# Side-chain choices in a minibinder for a bacterial transcriptional regulator

A tyrosine on a strand near the N-terminus marks this site on the target, a bacterial transcriptional regulator. Its ring joins leucine, valine and isoleucine side chains in a nonpolar surface bordered by charged and polar residues.

Target sequence: MERLYLVLQSQITELFEAGKVKEVTIERVSLKKWYPVFQIDDEQLGQIACSIRVNKEHELRTWADLRLLAEFLKDKCGVEECRLNLQSTEDSE

Starting minibinder, 93 residues: QFLELKLPDGTNIKIPYKEEKDGSLKYAKSKETYNSKGIKIIIKLEPPKDKDPKYYWVIVDINGVEADLYHFNDKESIKIGILLAYRFAAAHQ

This is the structural model for those sequences.
């Protein structure tokens, strides 16, 4: 898995507004544990992957309810479409 | 000896660092510079309070507007962290 840079939700919104987000994928750790991955493409940064952190900590924010995550992505982040990866990272081979 | 990078505004910076005996990198705590328009840019690299030297706070302040990231302390991660933090701080100028 590539390195995942954890940023604040407001910073994801800023990246969207700047046109830097190429792809959004909802990933699954396990049942009721989901998180978004934002693929960023920038002239200086190159291609990097971001997700959302809890404020002041290096901790990936996860959601238990996929419906709530989808509403969050639309309402707070400005996401209009995304891919959903149903394969769990805990269950993958 | 120096981490060198070009900020998105074209400013070149050099940040002194040294490699510790355990292989981790220790960066100069602060670098202050001015861009071509005379705007003050401060880059702060702070190890965590707790004893986990693999991570650093990367903080960029542009004319009093500050953004921060917390991630791995290898040279590539620090460069990406500075560029990301710069972008977030610059968005509020």

All structures here are predicted, and every change in binding is a model's judgment of them, not a measurement.

At the start, the binder's first helix lays Ile80, Leu83, Leu84 and Phe88 across a target surface that includes Tyr5, Val7, Leu15, Leu45 and Ile48. Its seventh strand reaches the target's Arg3, Arg53 and His58. Each mutant is made from the running best, initially this design, and compared with it. All mutations are in the binder.

## 1. D68S/S77A

Q: What does D68S/S77A do by trimming side chains in the seventh strand and the helix?

A: It is predicted to be harmless. Ser68 gives up the salt bridge to target Arg53 but keeps the backbone hydrogen bond. Ala77 trades a hydrogen bond with target Arg3 for packing against Tyr5. With no net gain, the starting design remains the running best.

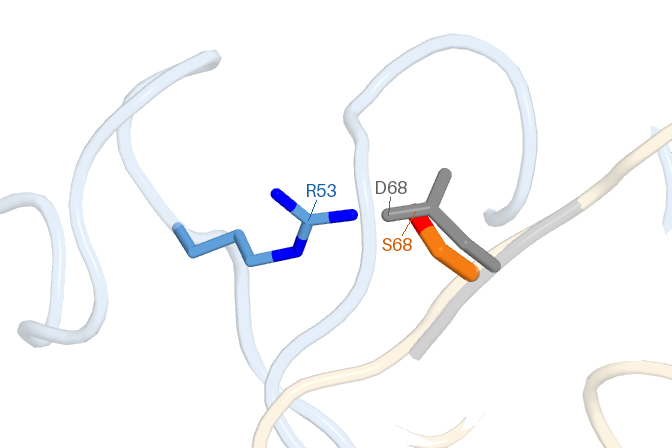
D68S beside target Arg53, with the old side chain gray, the new one orange and the target residue blue. Each close-up shows one of several predicted models, with close polar atoms joined by dashes; some don't hold up in repeat predictions, and the text doesn't count them.

## 2. R87K/F88L

Q: How does R87K/F88L, at adjacent helix positions, fare?

A: Predicted binding is about the same, and the pair is set aside. Lys87 keeps the salt bridge to target Asp42, adding a hydrogen bond to Gln44 and packing that extends to Leu45. The smaller Leu88 still meets target Gln11 and Leu15 but misses Val7. Gains and losses may cancel.

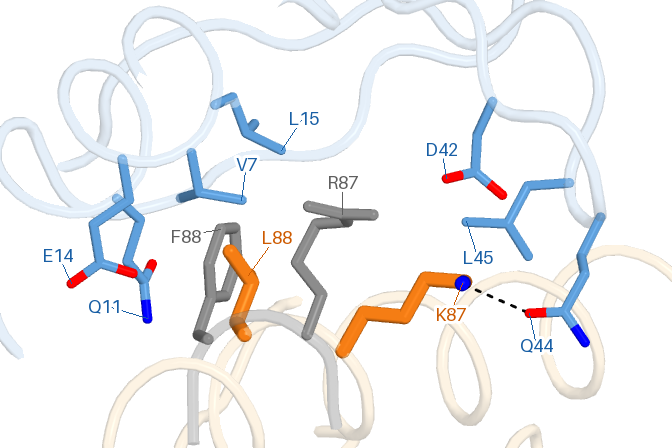
R87K/F88L among target Val7, Gln11, Leu15, Asp42, Gln44 and Leu45.

## 3. I80M/L83H

Q: What follows from I80M/L83H, earlier in the helix?

A: The mutant is a poorer predicted binder and is dropped. Ile80 normally rests on target Tyr5 and Ile48, and Leu83 on Gln44 and Leu45. The model cannot place the mutant reliably, so its contacts are unknown. A polar histidine may suit this greasy patch badly, though the flexible methionine could also be responsible.

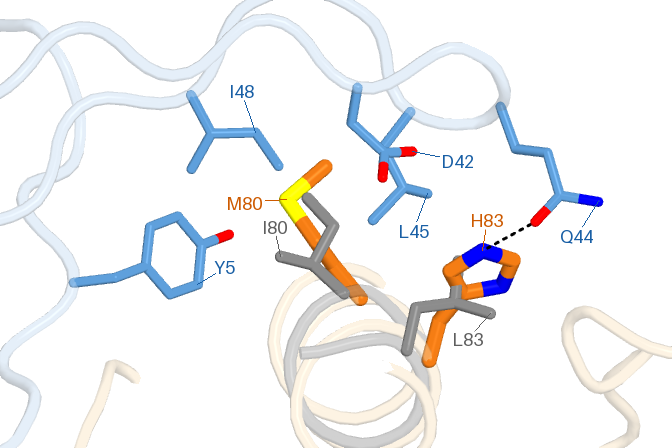
I80M/L83H with target Tyr5, Gln44, Leu45 and Ile48.

## 4. Y70R/L83R/L84D

Q: What happens when Y70R/L83R/L84D brings charges to the strand and helix?

A: Binding is predicted to weaken, so the running best stands. The original Tyr70 lies against target His58, while the leucines together cover Tyr5, Gln44, Leu45 and Ile48. No dependable arrangement emerges for the mutant. Burying charges is a plausible cost, but no single mutation can be blamed.

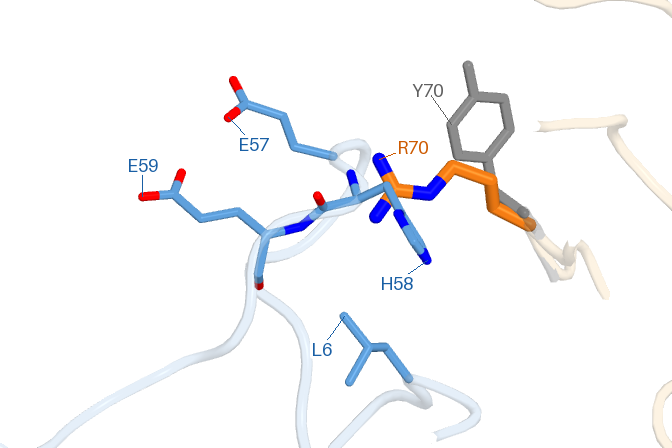
Y70R, laid onto the earlier design's pose, near target Leu6, Glu57, His58 and Glu59.

## 5. D74F

Q: How does D74F, in the loop before the helix, compare?

A: It makes no real predicted difference and is not kept. The salt bridge to target Arg3 gives way to a glancing touch. Elsewhere, binder Tyr70 gains a main-chain hydrogen bond with target Leu6, and binder His71 meets Tyr5, which may compensate.

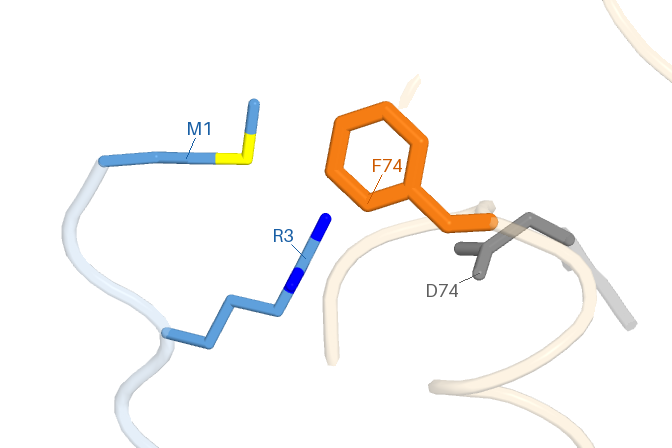
D74F beside target Met1 and Arg3.

## 6. F72Q/L84D

Q: What is the effect of F72Q/L84D, in the strand and helix?

A: By the model, this mutant is far less likely to bind, and it is discarded. It replaces a ring that leans on target Arg3 and a leucine seated among Tyr5, Leu45 and Ile48, and its placement is uncertain. Both mutants carrying Asp84 fare poorly, suggesting that the patch resists a carboxylate, although L84D is not isolated.

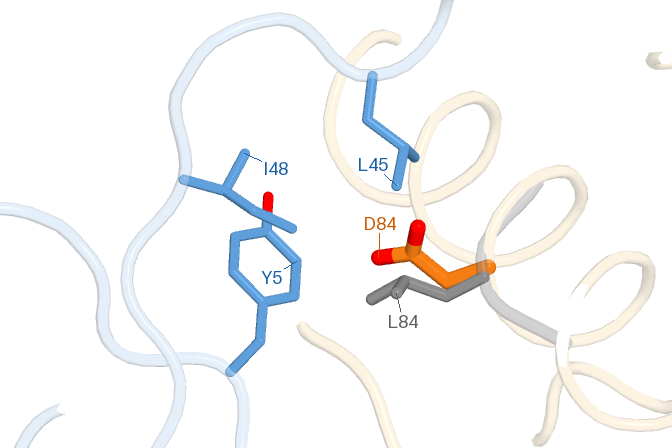
L84D, laid onto the earlier design's pose, with target Tyr5, Leu45 and Ile48.

## 7. Y70L/D74L/F88Q

Q: Where does Y70L/D74L/F88Q, spanning strand, loop and helix, rank?

A: It is about level in predicted binding and is not adopted. Leu70 still touches target His58 but loses the backbone hydrogen bond, Leu74 only grazes Arg3, and Gln88 retains just Gln11. Binder Arg87 now pairs with target Glu14, covers Leu15 and escapes the like charge of Lys20, perhaps offsetting those losses.

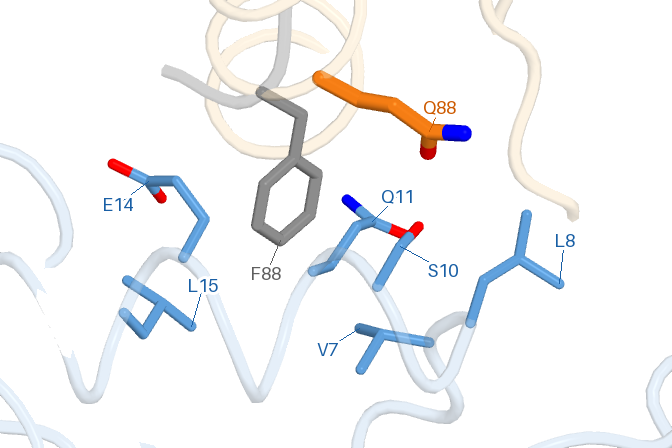
F88Q amid target Val7, Gln11, Glu14 and Leu15.

## 8. F72P

Q: What does F72P do in the seventh strand?

A: It is predicted to strengthen binding greatly and gives the new running best. Where phenylalanine meets only target Arg3, proline nestles against Arg3, Leu4 and Tyr5. The backbone of binder Tyr70 now bonds to that of target Leu6, binder Asp68 gains a backbone hydrogen bond to Gln11, and binder Tyr55 reaches Leu6. The compact, rigid ring probably helps the two strands lie together.

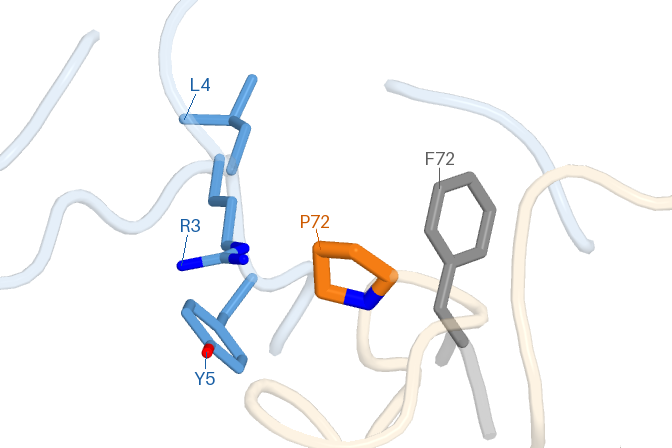
F72P against target Arg3, Leu4 and Tyr5.

## 9. F88Q

Q: With Pro72 in place, how does F88Q behave alone?

A: It is predicted to be harmful, so Phe88 stays. Glutamine hydrogen-bonds to target Ser10 and still touches Gln11, but leaves Val7 and Leu15. The binder strand also loses its backbone bonds to Leu6 and Gln11. The starting design lacks those bonds anyway, which may partly explain why mutant 7 tolerates the same mutation.

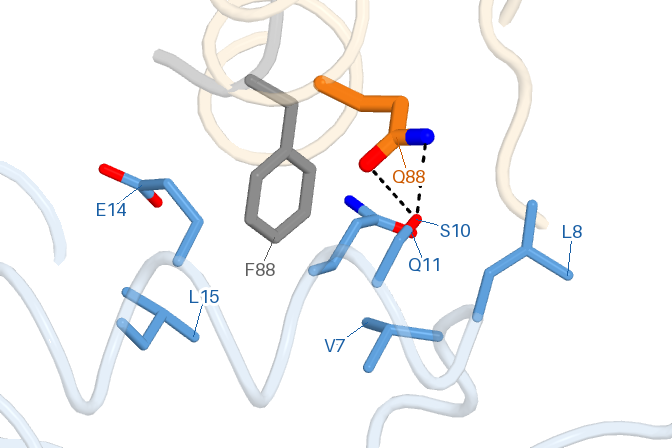
F88Q with target Val7, Ser10, Gln11 and Leu15.

## 10. L69I/F88V

Q: What comes of L69I/F88V, which puts beta-branched residues in the strand and helix?

A: The result is a far poorer predicted binder and is rejected. Ile69 keeps target Val7 and adds Tyr5, whereas Val88 holds Gln11 and Leu15 but loses Val7. Binder Pro72 also parts from target Leu4, and Tyr70 from Arg53. Leu88 in mutant 2 has the same partners as Val88, so a wider disturbance seems a likelier cause than losing Val7 alone.

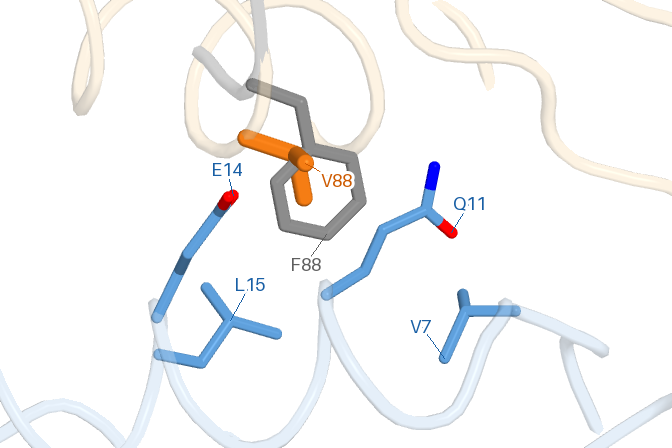
F88V near target Val7, Gln11, Glu14 and Leu15.

## 11. F88Y

Q: How does the model respond when F88Y adds a hydroxyl to the ring?

A: It predicts much weaker binding, and the running best is unchanged. Tyr88 hydrogen-bonds to target Ser10 and stays on Gln11, abandoning Val7 and Leu15. As in mutant 9, the strand's backbone bonds to Leu6 and Gln11 vanish. Satisfying a polar tip may pull the binder out of alignment.

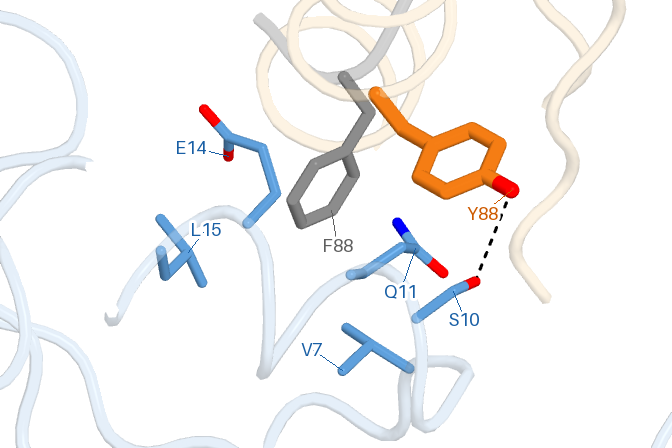
F88Y among target Val7, Ser10, Gln11 and Leu15.

## 12. P8I/D50V/R87K

Q: What about P8I/D50V/R87K, two loop mutations and one in the helix?

A: This is a better predicted binder and becomes the running best. Ile8 touches target Gln44, as proline does, and position 50 has no lasting contact before or after. Lys87 preserves the salt bridge to target Asp42 and adds packing there and on Leu45, though it remains near Lys20. Binder Pro48 also reaches target His58. The extra packing may help, but the credit cannot be divided among the mutations.

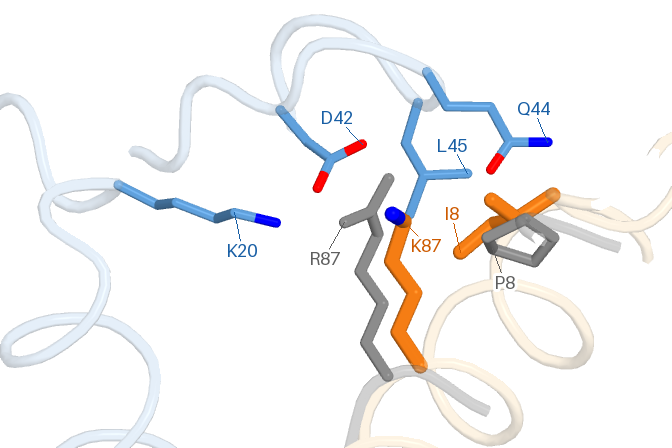
R87K and P8I with target Lys20, Asp42, Gln44 and Leu45.

## 13. Y55V/H71A

Q: What happens when Y55V/H71A shrinks residues in the sixth and seventh strands?

A: The pair is predicted to be helpful and joins the running best. Position 55 moves from target Leu4 and Leu6 to His58, while Ala71 meets Tyr5 just as histidine does. Binder Tyr70 picks up target Glu57, and Ser77 now bonds to Tyr5 by way of the backbone. Smaller side chains may let the surfaces settle together.

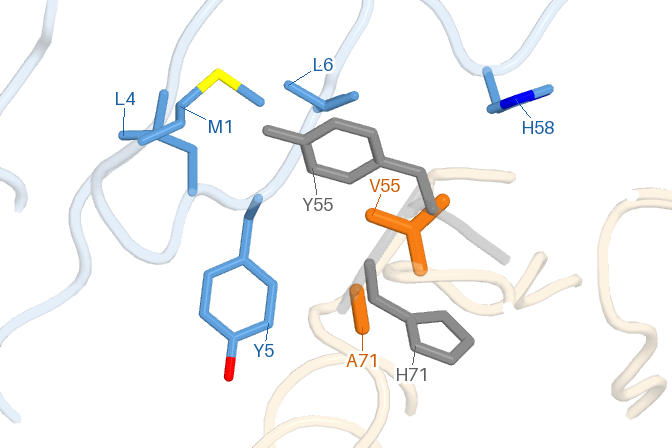
Y55V/H71A near target Leu4, Tyr5, Leu6 and His58.

## 14. L69R

Q: How does L69R, in the seventh strand, turn out?

A: Predicted binding falls sharply, so Leu69 is retained. Arginine gives up the packing on target Val7 and makes a backbone hydrogen bond to Arg53 instead. Its neighbors lose their backbone bonds to target Gln11 and Leu6, and binder Ala71 leaves Tyr5. A long, charged side chain at this nonpolar spot apparently unseats the strand.

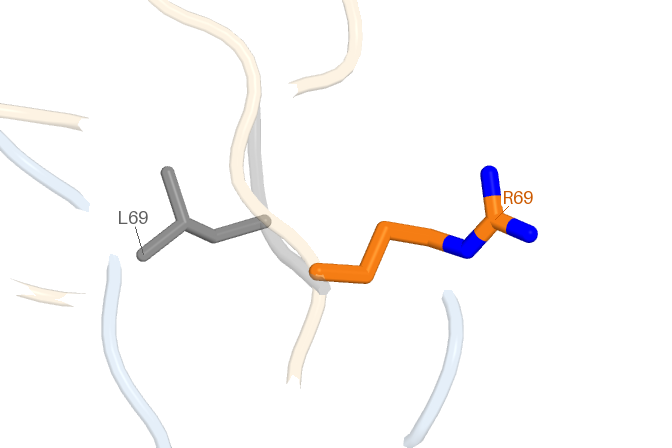
L69R, with the old binder laid onto the new pose and no target residue near enough to draw.

## 15. P72A

Q: What does P72A do further along that strand?

A: It makes a poorer predicted binder, and proline stays. Alanine has no persistent contact where proline fits against target Arg3, Leu4 and Tyr5. Since phenylalanine also ranks below proline, the ring's particular shape seems to matter more than smallness alone.

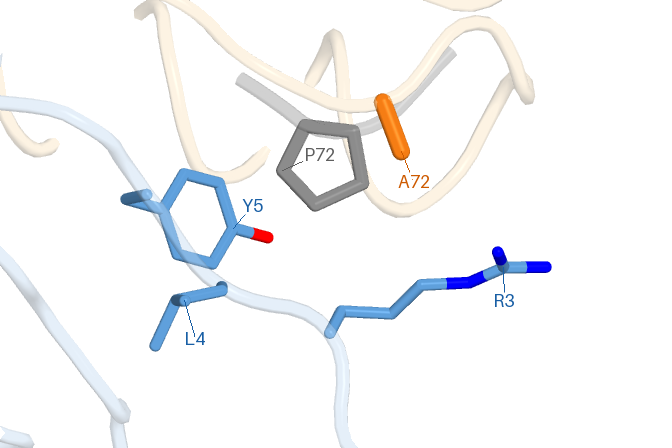
P72A beside target Arg3, Leu4 and Tyr5.

## 16. D74H

Q: What is the verdict on D74H, in the nearby loop?

A: It is predicted to be harmless, but brings no gain and is left out. Histidine merely brushes target Arg3 in place of the salt bridge. As with D74F, that charge pair appears dispensable, perhaps because water competes for it.

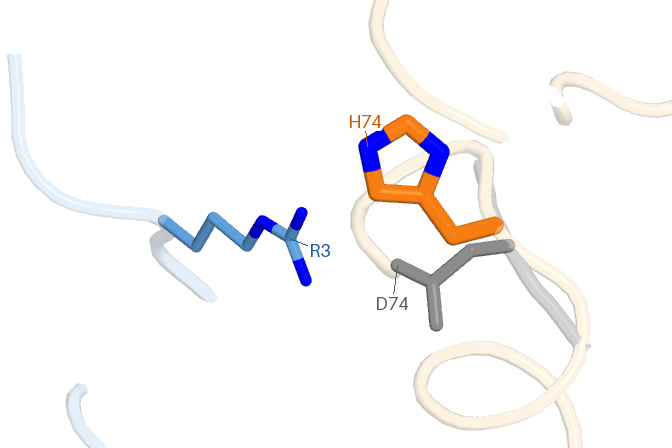
D74H next to target Arg3.

## 17. I8T/S77V

Q: How does I8T/S77V, in a loop and the helix, perform?

A: The model finds it much less likely to bind, and it is dropped. Thr8 still touches target Gln44. Val77 keeps the backbone bond to target Tyr5 and presses on Tyr5 and Arg3, but loses serine's hydrogen bond to Arg3. Binder Lys87 also loses packing on target Asp42. Mutant 1 sheds the same Arg3 bond harmlessly, so these contacts do not readily explain so large a drop.

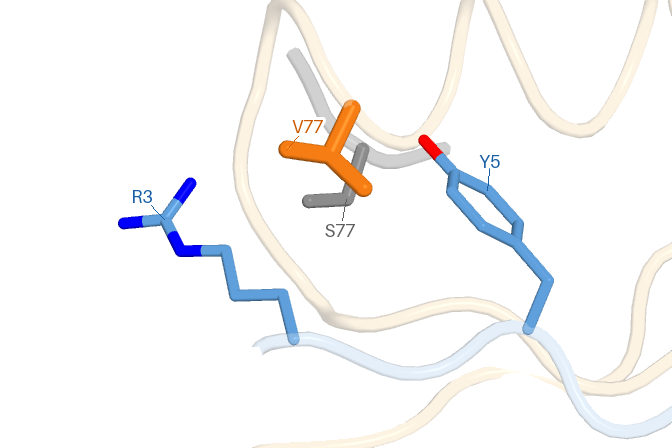
S77V with target Arg3 and Tyr5.

## 18. E76F/L84Y

Q: What results when E76F/L84Y places two aromatic rings on the helix?

A: Predicted binding hardly moves, and the running best stands. Position 76 only skims target Tyr5 either way. Tyr84 extends beyond target Leu45 to Leu15, Ile40 and Ile48, and hydrogen-bonds to the backbone of Gly46. Meanwhile binder Lys87 loses its packing on Asp42 and its bond to Gln44, possibly cancelling the gain.

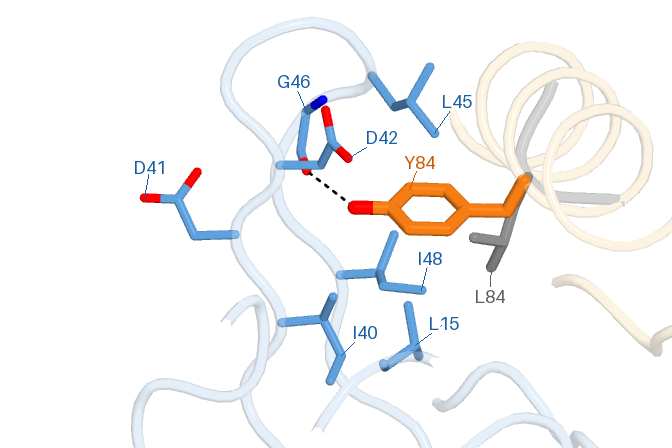
L84Y among target Leu15, Ile40, Leu45, Gly46 and Ile48.

## 19. Y70F/D74K

Q: What does Y70F/D74K do by removing a strand hydroxyl and reversing a loop charge?

A: The pair is neutral for predicted binding and is not carried forward. Phe70 keeps the main-chain bond to target Leu6 and the packing on Arg53, Glu57 and His58, so the hydroxyl looks unnecessary. Lys74 loses the salt bridge to target Arg3 and scarcely reaches Met1.

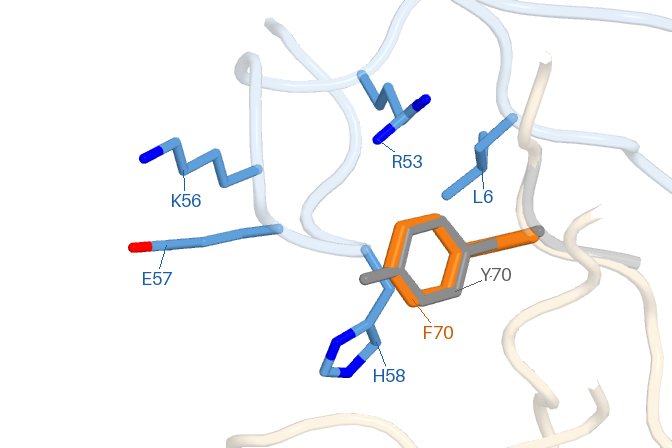
Y70F with target Leu6, Arg53, Glu57 and His58.

## The overall best design

Mutant 13 ranks best. It carries P8I/D50V/Y55V/H71A/F72P/R87K and is a far better predicted binder than the start, with a confidently modelled interface.

Final sequence: QFLELKLIDGTNIKIPYKEEKDGSLKYAKSKETYNSKGIKIIIKLEPPKVKDPKVYWVIVDINGVEADLYAPNDKESIKIGILLAYKFAAAHQ

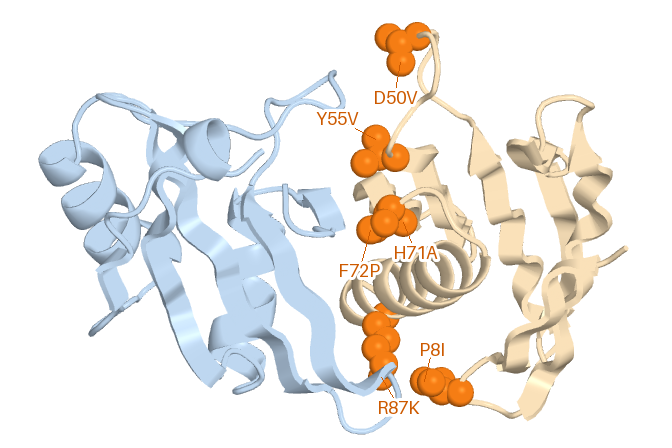
The whole final complex, with the target pale blue, the binder pale orange and side chains that differ from the start as orange spheres.

## What this target wants from a binder

The predictions favor a binder strand lying closely along the target's Arg3 to Val7. Proline is the best residue tried at binder position 72, and leucine suits 69, against target Val7. Either tyrosine or phenylalanine serves at 70, bonding through its backbone to target Leu6 and packing against Arg53, Glu57 and His58. Small residues at 55 and 71 are favored as a pair.

On the helix, the model prefers nonpolar Ile80, Leu83 and Leu84 over target Tyr5, Leu45 and Ile48, with room for tyrosine at 84. Once Pro72 is present, phenylalanine is the preferred choice at 88, against target Gln11 and Leu15. Lys87, favored in combination with Ile8 and Val50, supplies a positive charge for target Asp42. Position 74 accepts varied side chains.

The predictions argue against arginine at 69, alanine in place of Pro72, and polar tips at 88 when the strands are paired. Combined mutations also counsel against polar or charged residues at 83, aspartate at 84, and the pairs L69I/F88V and I8T/S77V.